User: The target is the S4 domain protein from Veillonellaceae: MYIIQITGEYIQLDQLLKKEGLIQTGGETAIFLSEHKVSLNGIKVFEKRKKIRSGDALTIDETVYRIVGVNE

The starting nanobody, numbered sequentially like the target, is: EVQLVESGGGLVQPGRSLTLSCAASGFTIGDYFVGWYRQAPGKQRELVAAIEGSDTATIDSVRGRFTISRDNAKNSIYLQMNSLRPEDTALYYCARIGKGYGSGSNDQYWGQGTQVTVSS

In silico complex, binder last:
């Protein structure tokens, strides 16, 4: 299990990919989505700015990331 | 009523070990995504370790030193903290993070915390 901690109510997919070093700029998100299997809570993601919230499971290829909020 | 009660904190010397305990009531801890957070003075709260089903995770700074476990019969989770360092000094909270994937719930509950102080 891998954890991604977020400080706000949500993080957008492009911001998350950049934060985790999977892309260098937000503009690379469309290419990333074309080259990788990305799903959120079991549903394939097509939107580069998809909102991802605490408690979500983001799957990139075969790796599952659990999203955790740290501010309450 | 959901409650989480932490215990086991204290003042210890660097290099020593502590075991934190968290007893849950009002819910079955094994059905939830649960974990340990910590907050040092002047810093944001951070997740330290989490458990869901048989899967566990720890942050990089404590990898190999801290281990989370769960005892479903006692409705409890634990944090074994080995090789403690001064930078581990913080208030440690047990938390219910959520249930299942994509609940989107405001299901986050916190205990009152137990203080861990690592000082020579």
């Amino acid at each position: 299990m891998y954890i991604i901690q977020i400080t706000g109510e949500y993080i957008q997919l492009d911001q998350l990919l950049k934060k985790e070093g999977l892309i260098q700029t937000g503009g690379e998100t469309a290419i990333f989505l074309s080259e990788h299997k990305v799903s959120l809570n079991g549903i394939k993601v097509f939107e580069k700015r998809k909102k991802i919230r605490s408690g979500d499971a983001l799957t990139i290829d075969e790796t599952v990331y659990r999203i955790v909020g740290v501010n309450e | 009523e959901v409650q989480l009660v932490e215990s086991g904190g204290g003042l210890v010397q660097p290099g020593r070990s502590l075991t934190l305990s968290c007893a849950a009531s009002g819910f079955t801890i094994g059905d939830y995504f649960v974990g340990w957070y910590r907050q040092a003075p002047g810093k944001q709260r951070e997740l330290v370790a989490a458990i869901e089903g048989s899967d566990t995770a720890t942050i990089d700074s404590v990898r190999g030193r801290f281990t989370i476990s769960r005892d479903n019969a006692k409705n409890s989770i634990y944090l074994q903290m080995n090789s403690l360092r001064p930078e581990d000094t913080a208030l440690y909270y047990c938390a219910r993070i959520g249930k299942g994937y994509g609940s989107g719930s405001n299901d986050q509950y916190w205990g009152q915390g137990t203080q861990v102080t690592v000082s020579s």

Advisor: Every structure and effect described here comes from a computed prediction, not a measurement.

User: What happens on mutating the binder's isoleucine 51 to valine, alanine 57 to leucine and tyrosine 101 to threonine?

Advisor: Predicted affinity falls. Originally, binder Ala57 rests against target Met1 and Ile3, and binder Tyr101 against target Ala57 and Arg66. Leucine may crowd the first patch and threonine underfill the second, but the variant cannot be placed reliably.

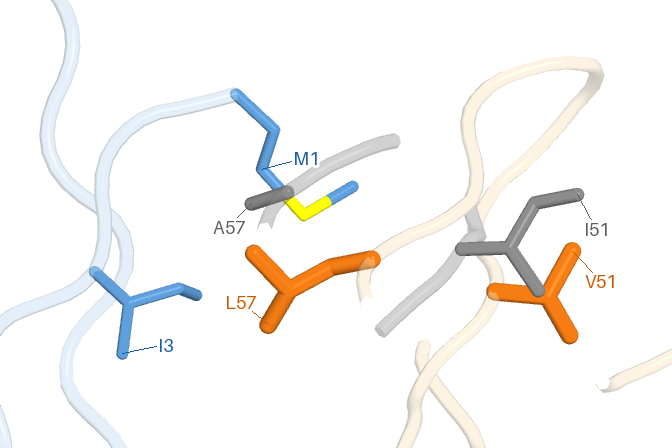
Alanine 57 to leucine and isoleucine 51 to valine, with old side chains gray, new ones orange, and target Met1 and Ile3 blue. The close-ups each come from a single predicted structure, whose polar contacts are dashed; the description keeps to bonds found in a majority of the models.

User: What about alanine 50 to phenylalanine, glycine 100 to threonine, glycine 102 to asparagine and glutamine 108 to tyrosine?

Advisor: This design scores far below the start, and its position is uncertain. The original glycines hydrogen-bond through their backbones to target Arg66, Asn41 and Gly55, while binder Gln108 bonds to target Gly69. Larger residues may distort this loop, CDR3.

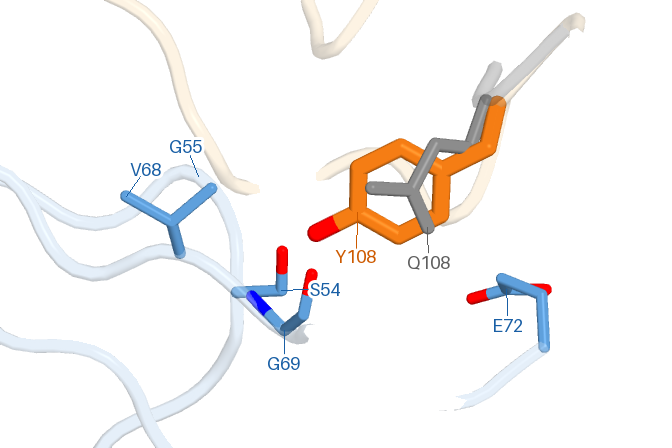
Glutamine 108 to tyrosine, laid onto the earlier pose, with target Val68, Gly69 and Glu72.

User: And aspartate 55 to serine, glycine 100 to proline, tyrosine 101 to isoleucine and glutamine 108 to asparagine?

Advisor: Predicted affinity rises, making this the working design. Ser55 keeps the contact with target Met1, Ile101 lies against target Ala57 and Val64, and Asn108 meets target Asn71 instead of Gly69. The backbone bond to target Arg66 passes from binder position 100 to Lys99, and binder Asn106 gains a bond to target Gly55, though binder Leu47 lets go of target Gln5. Isoleucine plausibly suits its nonpolar patch and proline may stiffen the loop, but neither effect is isolated.

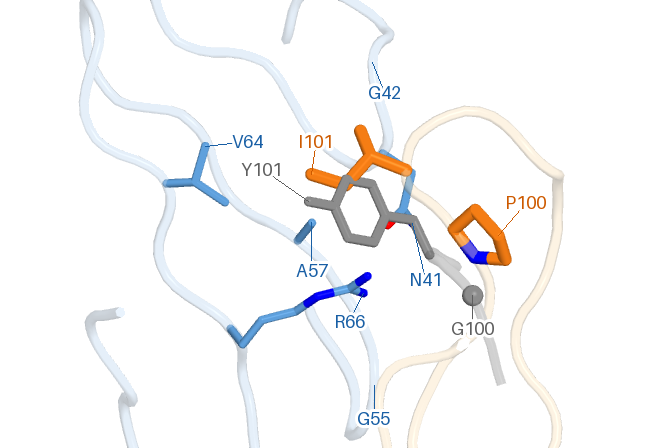
Tyrosine 101 to isoleucine and glycine 100 to proline, with target Ala57, Val64 and Arg66.

User: How do serine 55 to arginine, proline 100 to alanine and asparagine 106 to serine fare?

Advisor: They are expected to reduce affinity. Arg55 still meets target Met1, but Ser106 lacks asparagine's hydrogen bonds to target Gly55 and Asp56, perhaps because it is too short. Ala100 makes no lasting contact, and neighboring Lys99 loses its bond to target Arg66.

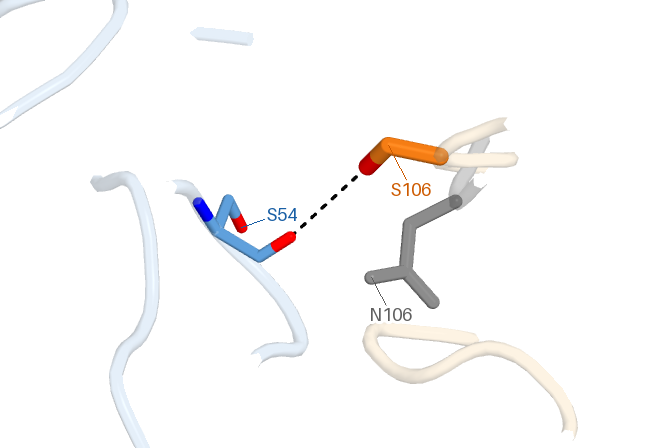
Asparagine 106 to serine, with target Ser54 and the old binder laid onto the new pose.

User: What about valine 34 to methionine and threonine 58 to tyrosine?

Advisor: Predicted affinity is essentially unchanged, so the working design stays. Neither position consistently touches the target before or after.

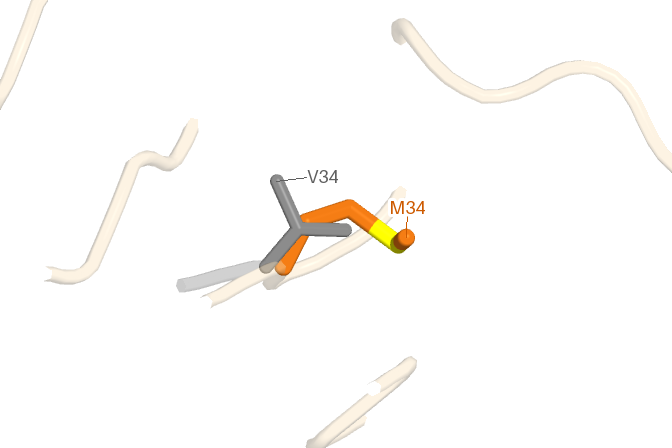
Valine 34 to methionine, with no target residue close enough to draw.

User: And serine 55 to tryptophan, isoleucine 97 to threonine, lysine 99 to glutamate and glycine 102 to tyrosine?

Advisor: The design comes out far behind in the prediction, without a dependable structure. Ser55 had rested on target Met1, and Gly102 had grazed target Asn41. Large rings may not fit there, although the charge reversal at 99 or the polar residue at 97 could also matter.

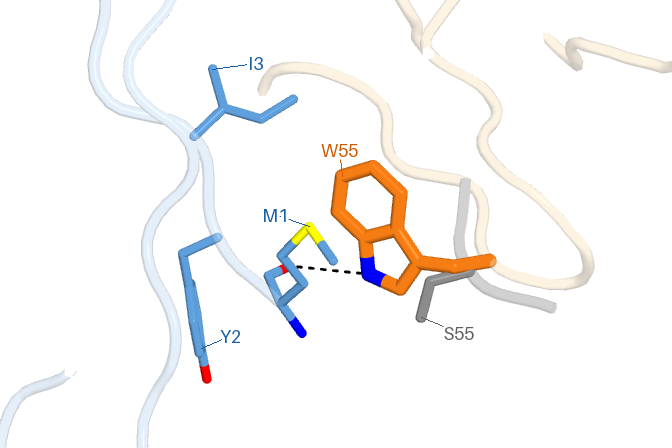
Serine 55 to tryptophan, with target Met1, Tyr2 and Ile3.

User: What follows from phenylalanine 33 to glycine, serine 55 to alanine and glycine 102 to tyrosine?

Advisor: Predicted affinity falls sharply, and the new contacts are unclear. Glycine removes a ring that covers target Met1, Arg66 and Val68, a likely cost, though Tyr102 again may contribute.

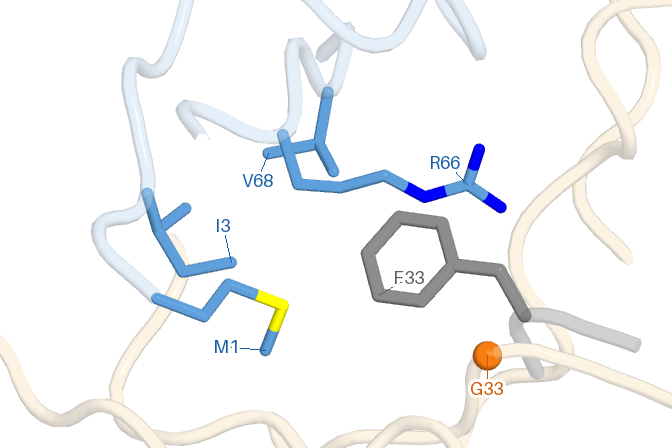
Phenylalanine 33 to glycine, with target Met1, Ile3, Arg66 and Val68.

User: How about glycine 30 to serine, phenylalanine 33 to leucine and threonine 58 to tyrosine?

Advisor: This scores below the working design. Leu33 retains target Met1 and Arg66 but loses Val68, while binder positions 30 and 58 stay out of steady contact. The broader ring probably fills this surface better, even though binder Ile97 now reaches target Val68.

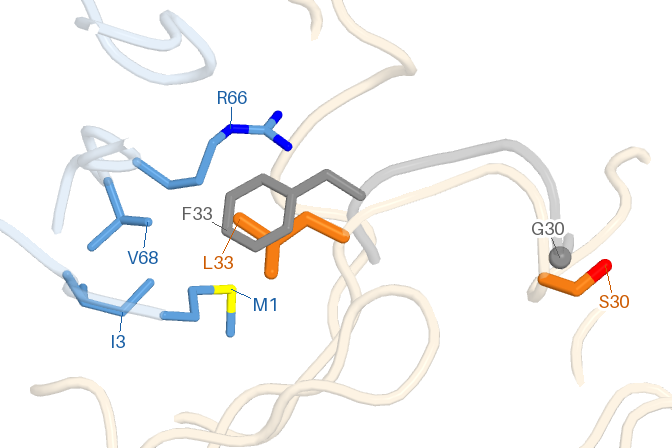
Phenylalanine 33 to leucine and glycine 30 to serine, with target Met1, Ile3, Arg66 and Val68.

User: And isoleucine 51 to valine, glutamate 52 to arginine, glycine 98 to glutamine and asparagine 106 to glutamine?

Advisor: These mutations are predicted to destabilize the complex greatly, leaving no trustworthy arrangement. Binder Glu52 forms a salt bridge with target Arg66, so arginine probably turns attraction into repulsion. Lengthening Asn106 could also disturb its bonds to target Gly55 and Asp56.

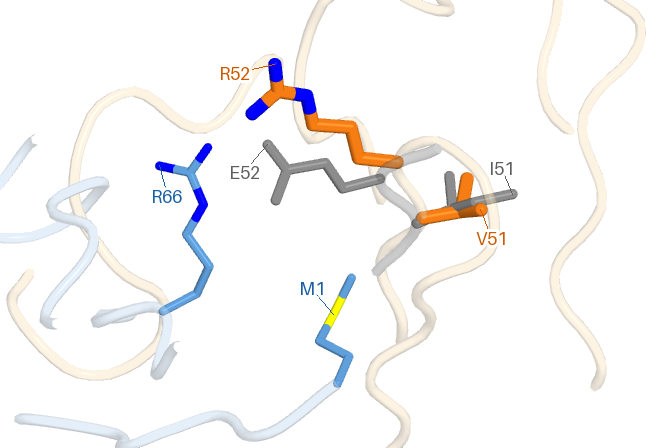
Glutamate 52 to arginine and isoleucine 51 to valine, laid onto the earlier pose, with target Met1 and Arg66.

User: What do isoleucine 101 to tyrosine and asparagine 108 to glutamate do?

Advisor: They are expected to reduce affinity, and the binder's placement becomes doubtful. Restoring tyrosine may spoil the fit against target Ala57 and Val64. Asn108 had touched target Asn71, so glutamate might sit unfavorably near the target's acidic Glu72.

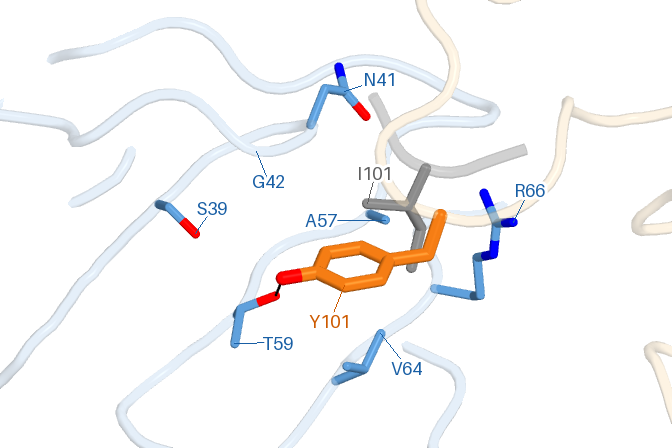
Isoleucine 101 to tyrosine, with target Asn41, Ala57, Val64 and Arg66.

User: And isoleucine 51 to valine, glycine 98 to glutamate and isoleucine 101 to threonine?

Advisor: The design scores far below the working one, with no reliable contacts to inspect. Gly98 had brushed target Gly55 and Arg66, where a side chain may lack room, and threonine offers less nonpolar surface to target Ala57 and Val64.

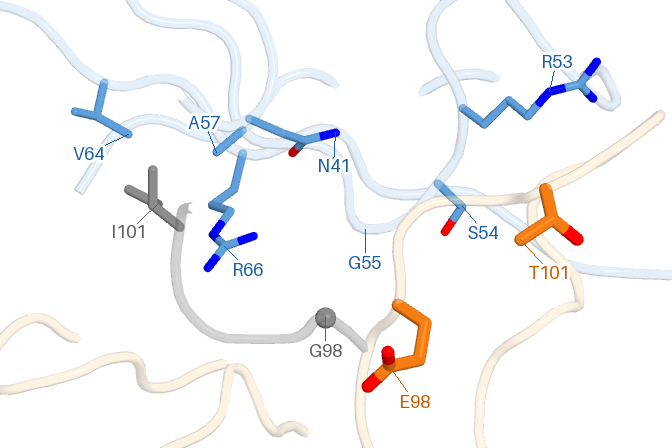
Isoleucine 101 to threonine and glycine 98 to glutamate, laid onto the earlier pose, with target Gly55, Ala57, Val64 and Arg66.

User: What about threonine 56 to tryptophan and threonine 58 to tyrosine?

Advisor: The pair comes out behind in the prediction, with an unresolved binding position. Thr56 only skims target Met1 and Thr58 has no steady partner, so the contacts do not explain the drop.

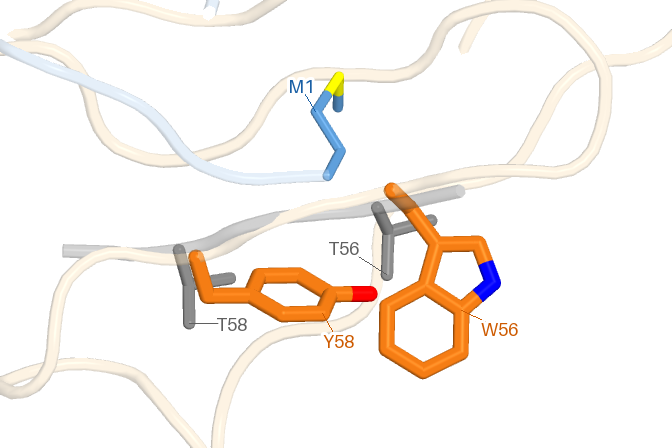
Threonine 56 to tryptophan and threonine 58 to tyrosine, with target Met1.

User: How do phenylalanine 33 to leucine, alanine 57 to glycine, isoleucine 101 to tyrosine and asparagine 108 to glutamate fare?

Advisor: Predicted affinity falls steeply, and no clear complex emerges. The mutations at 101 and 108 were already unfavorable together. Trimming binder Phe33 and Ala57 probably adds a loss of packing around target Met1, Ile3 and Val68.

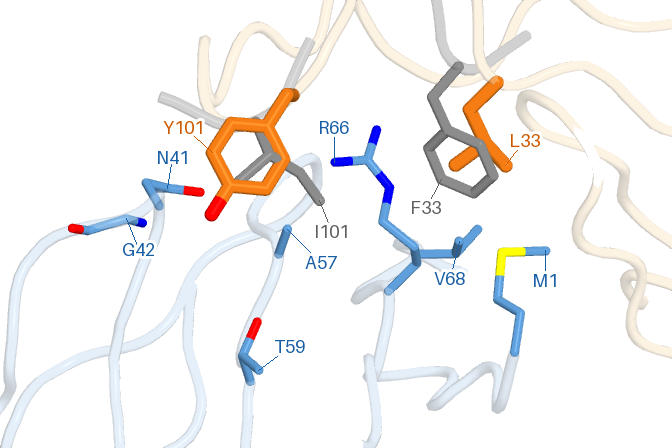
Isoleucine 101 to tyrosine and phenylalanine 33 to leucine, with target Met1, Ala57, Arg66 and Val68.

User: And alanine 50 to leucine with isoleucine 97 to glutamine?

Advisor: They are predicted to destabilize the complex strongly, leaving its geometry uncertain. Ala50 lightly touches target Met1 and Ile3, as Ile97 does target Ser54, Gly55 and Val68. Leucine may be too bulky, or glutamine too polar beside the valine.

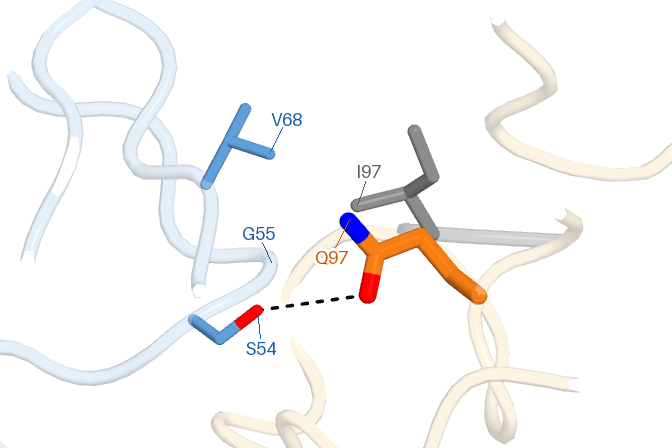
Isoleucine 97 to glutamine, with target Ser54, Gly55 and Val68.

User: What about lysine 99 to glycine and aspartate 107 to threonine?

Advisor: Predicted affinity rises sharply, and this becomes the working design. Thr107 settles against target Glu72, whereas aspartate had no steady contact, so removing a negative charge may ease repulsion. Binder Gln44 reaches target Thr7, and binder Leu47 regains target Gln5. Yet Gly99 loses the backbone bond to target Arg66, and the bond to target Gly55 and packing against Val64 also go, so contacts only partly explain the gain.

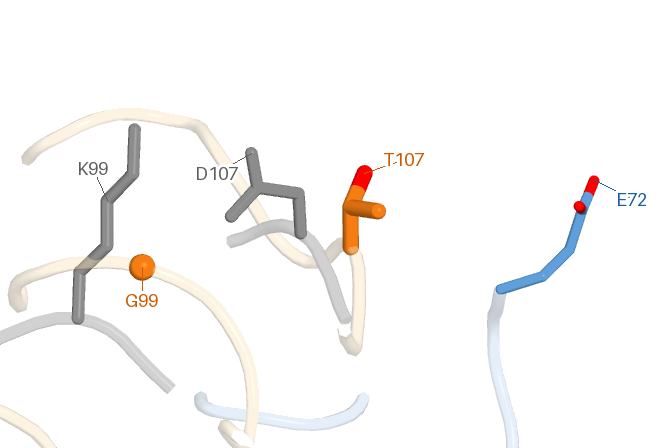
Lysine 99 to glycine and aspartate 107 to threonine, with target Glu72 and the old binder laid onto the new pose.

User: And valine 34 to methionine, threonine 56 to tryptophan and threonine 58 to tyrosine?

Advisor: Together they are expected to enhance affinity, and they are kept. The binder shifts: Trp56 grazes target Ile3 rather than Met1, Tyr58's backbone bonds to target Gln5, and Met34 stays out of contact. Binder Arg45 and Leu47 pair backbone to backbone with target Glu72 and Val70, while binder Phe33 leaves target Met1. Pairs of these mutations were neutral or unfavorable earlier, so the gain may need all three, the altered CDR3, or both.

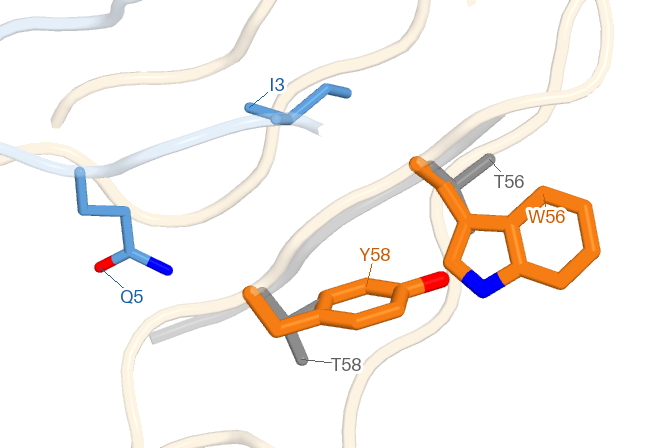
Threonine 56 to tryptophan and threonine 58 to tyrosine, with target Ile3 and Gln5 and the old binder laid onto the new pose.

User: Which design is best overall?

Advisor: That last one scores far above the start, with a confidently predicted interface: EVQLVESGGGLVQPGRSLTLSCAASGFTIGDYFMGWYRQAPGKQRELVAAIEGSSWAYIDSVRGRFTISRDNAKNSIYLQMNSLRPEDTALYYCARIGGPIGSGSNTNYWGQGTQVTVSS

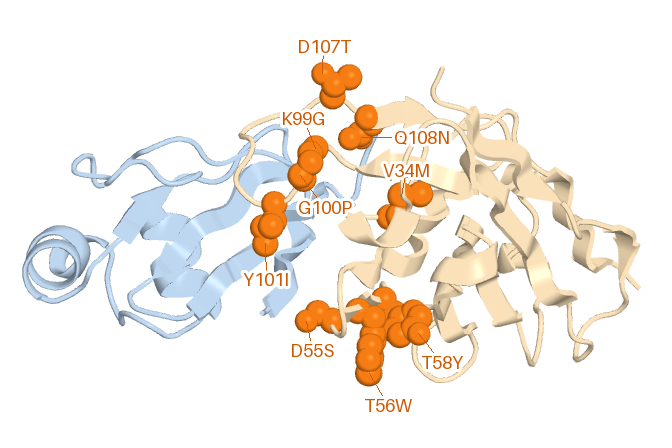
The final complex, target pale blue and binder pale orange, with side chains that differ from the start as orange spheres.

User: What does this target want from a binder?

Advisor: The predictions favor nonpolar cover for its strands: aromatic Phe33 over target Ile3, Arg66 and Val68, Leu47 and Ile97 against target Val68, small Ala57 beside target Ile3, and Ile101 on target Ala57 and Val64.

Around these, they favor acidic Glu52 opposite target Arg66 and the Asn106 amide bonding to target Ser54 and Asp56. The binder's framework residues Tyr37, Arg45, Leu47 and Trp110 hold the target's end, from Gly69 to Glu72. Binder Gly99 with Thr107 is favored as a pair.

They disfavor designs that shrink binder Phe33, put positive charge at 52, make 97 or 101 small or polar, or add bulk at 50, 98 or 102. Because these mutations all come in combinations, each individual preference remains an inference.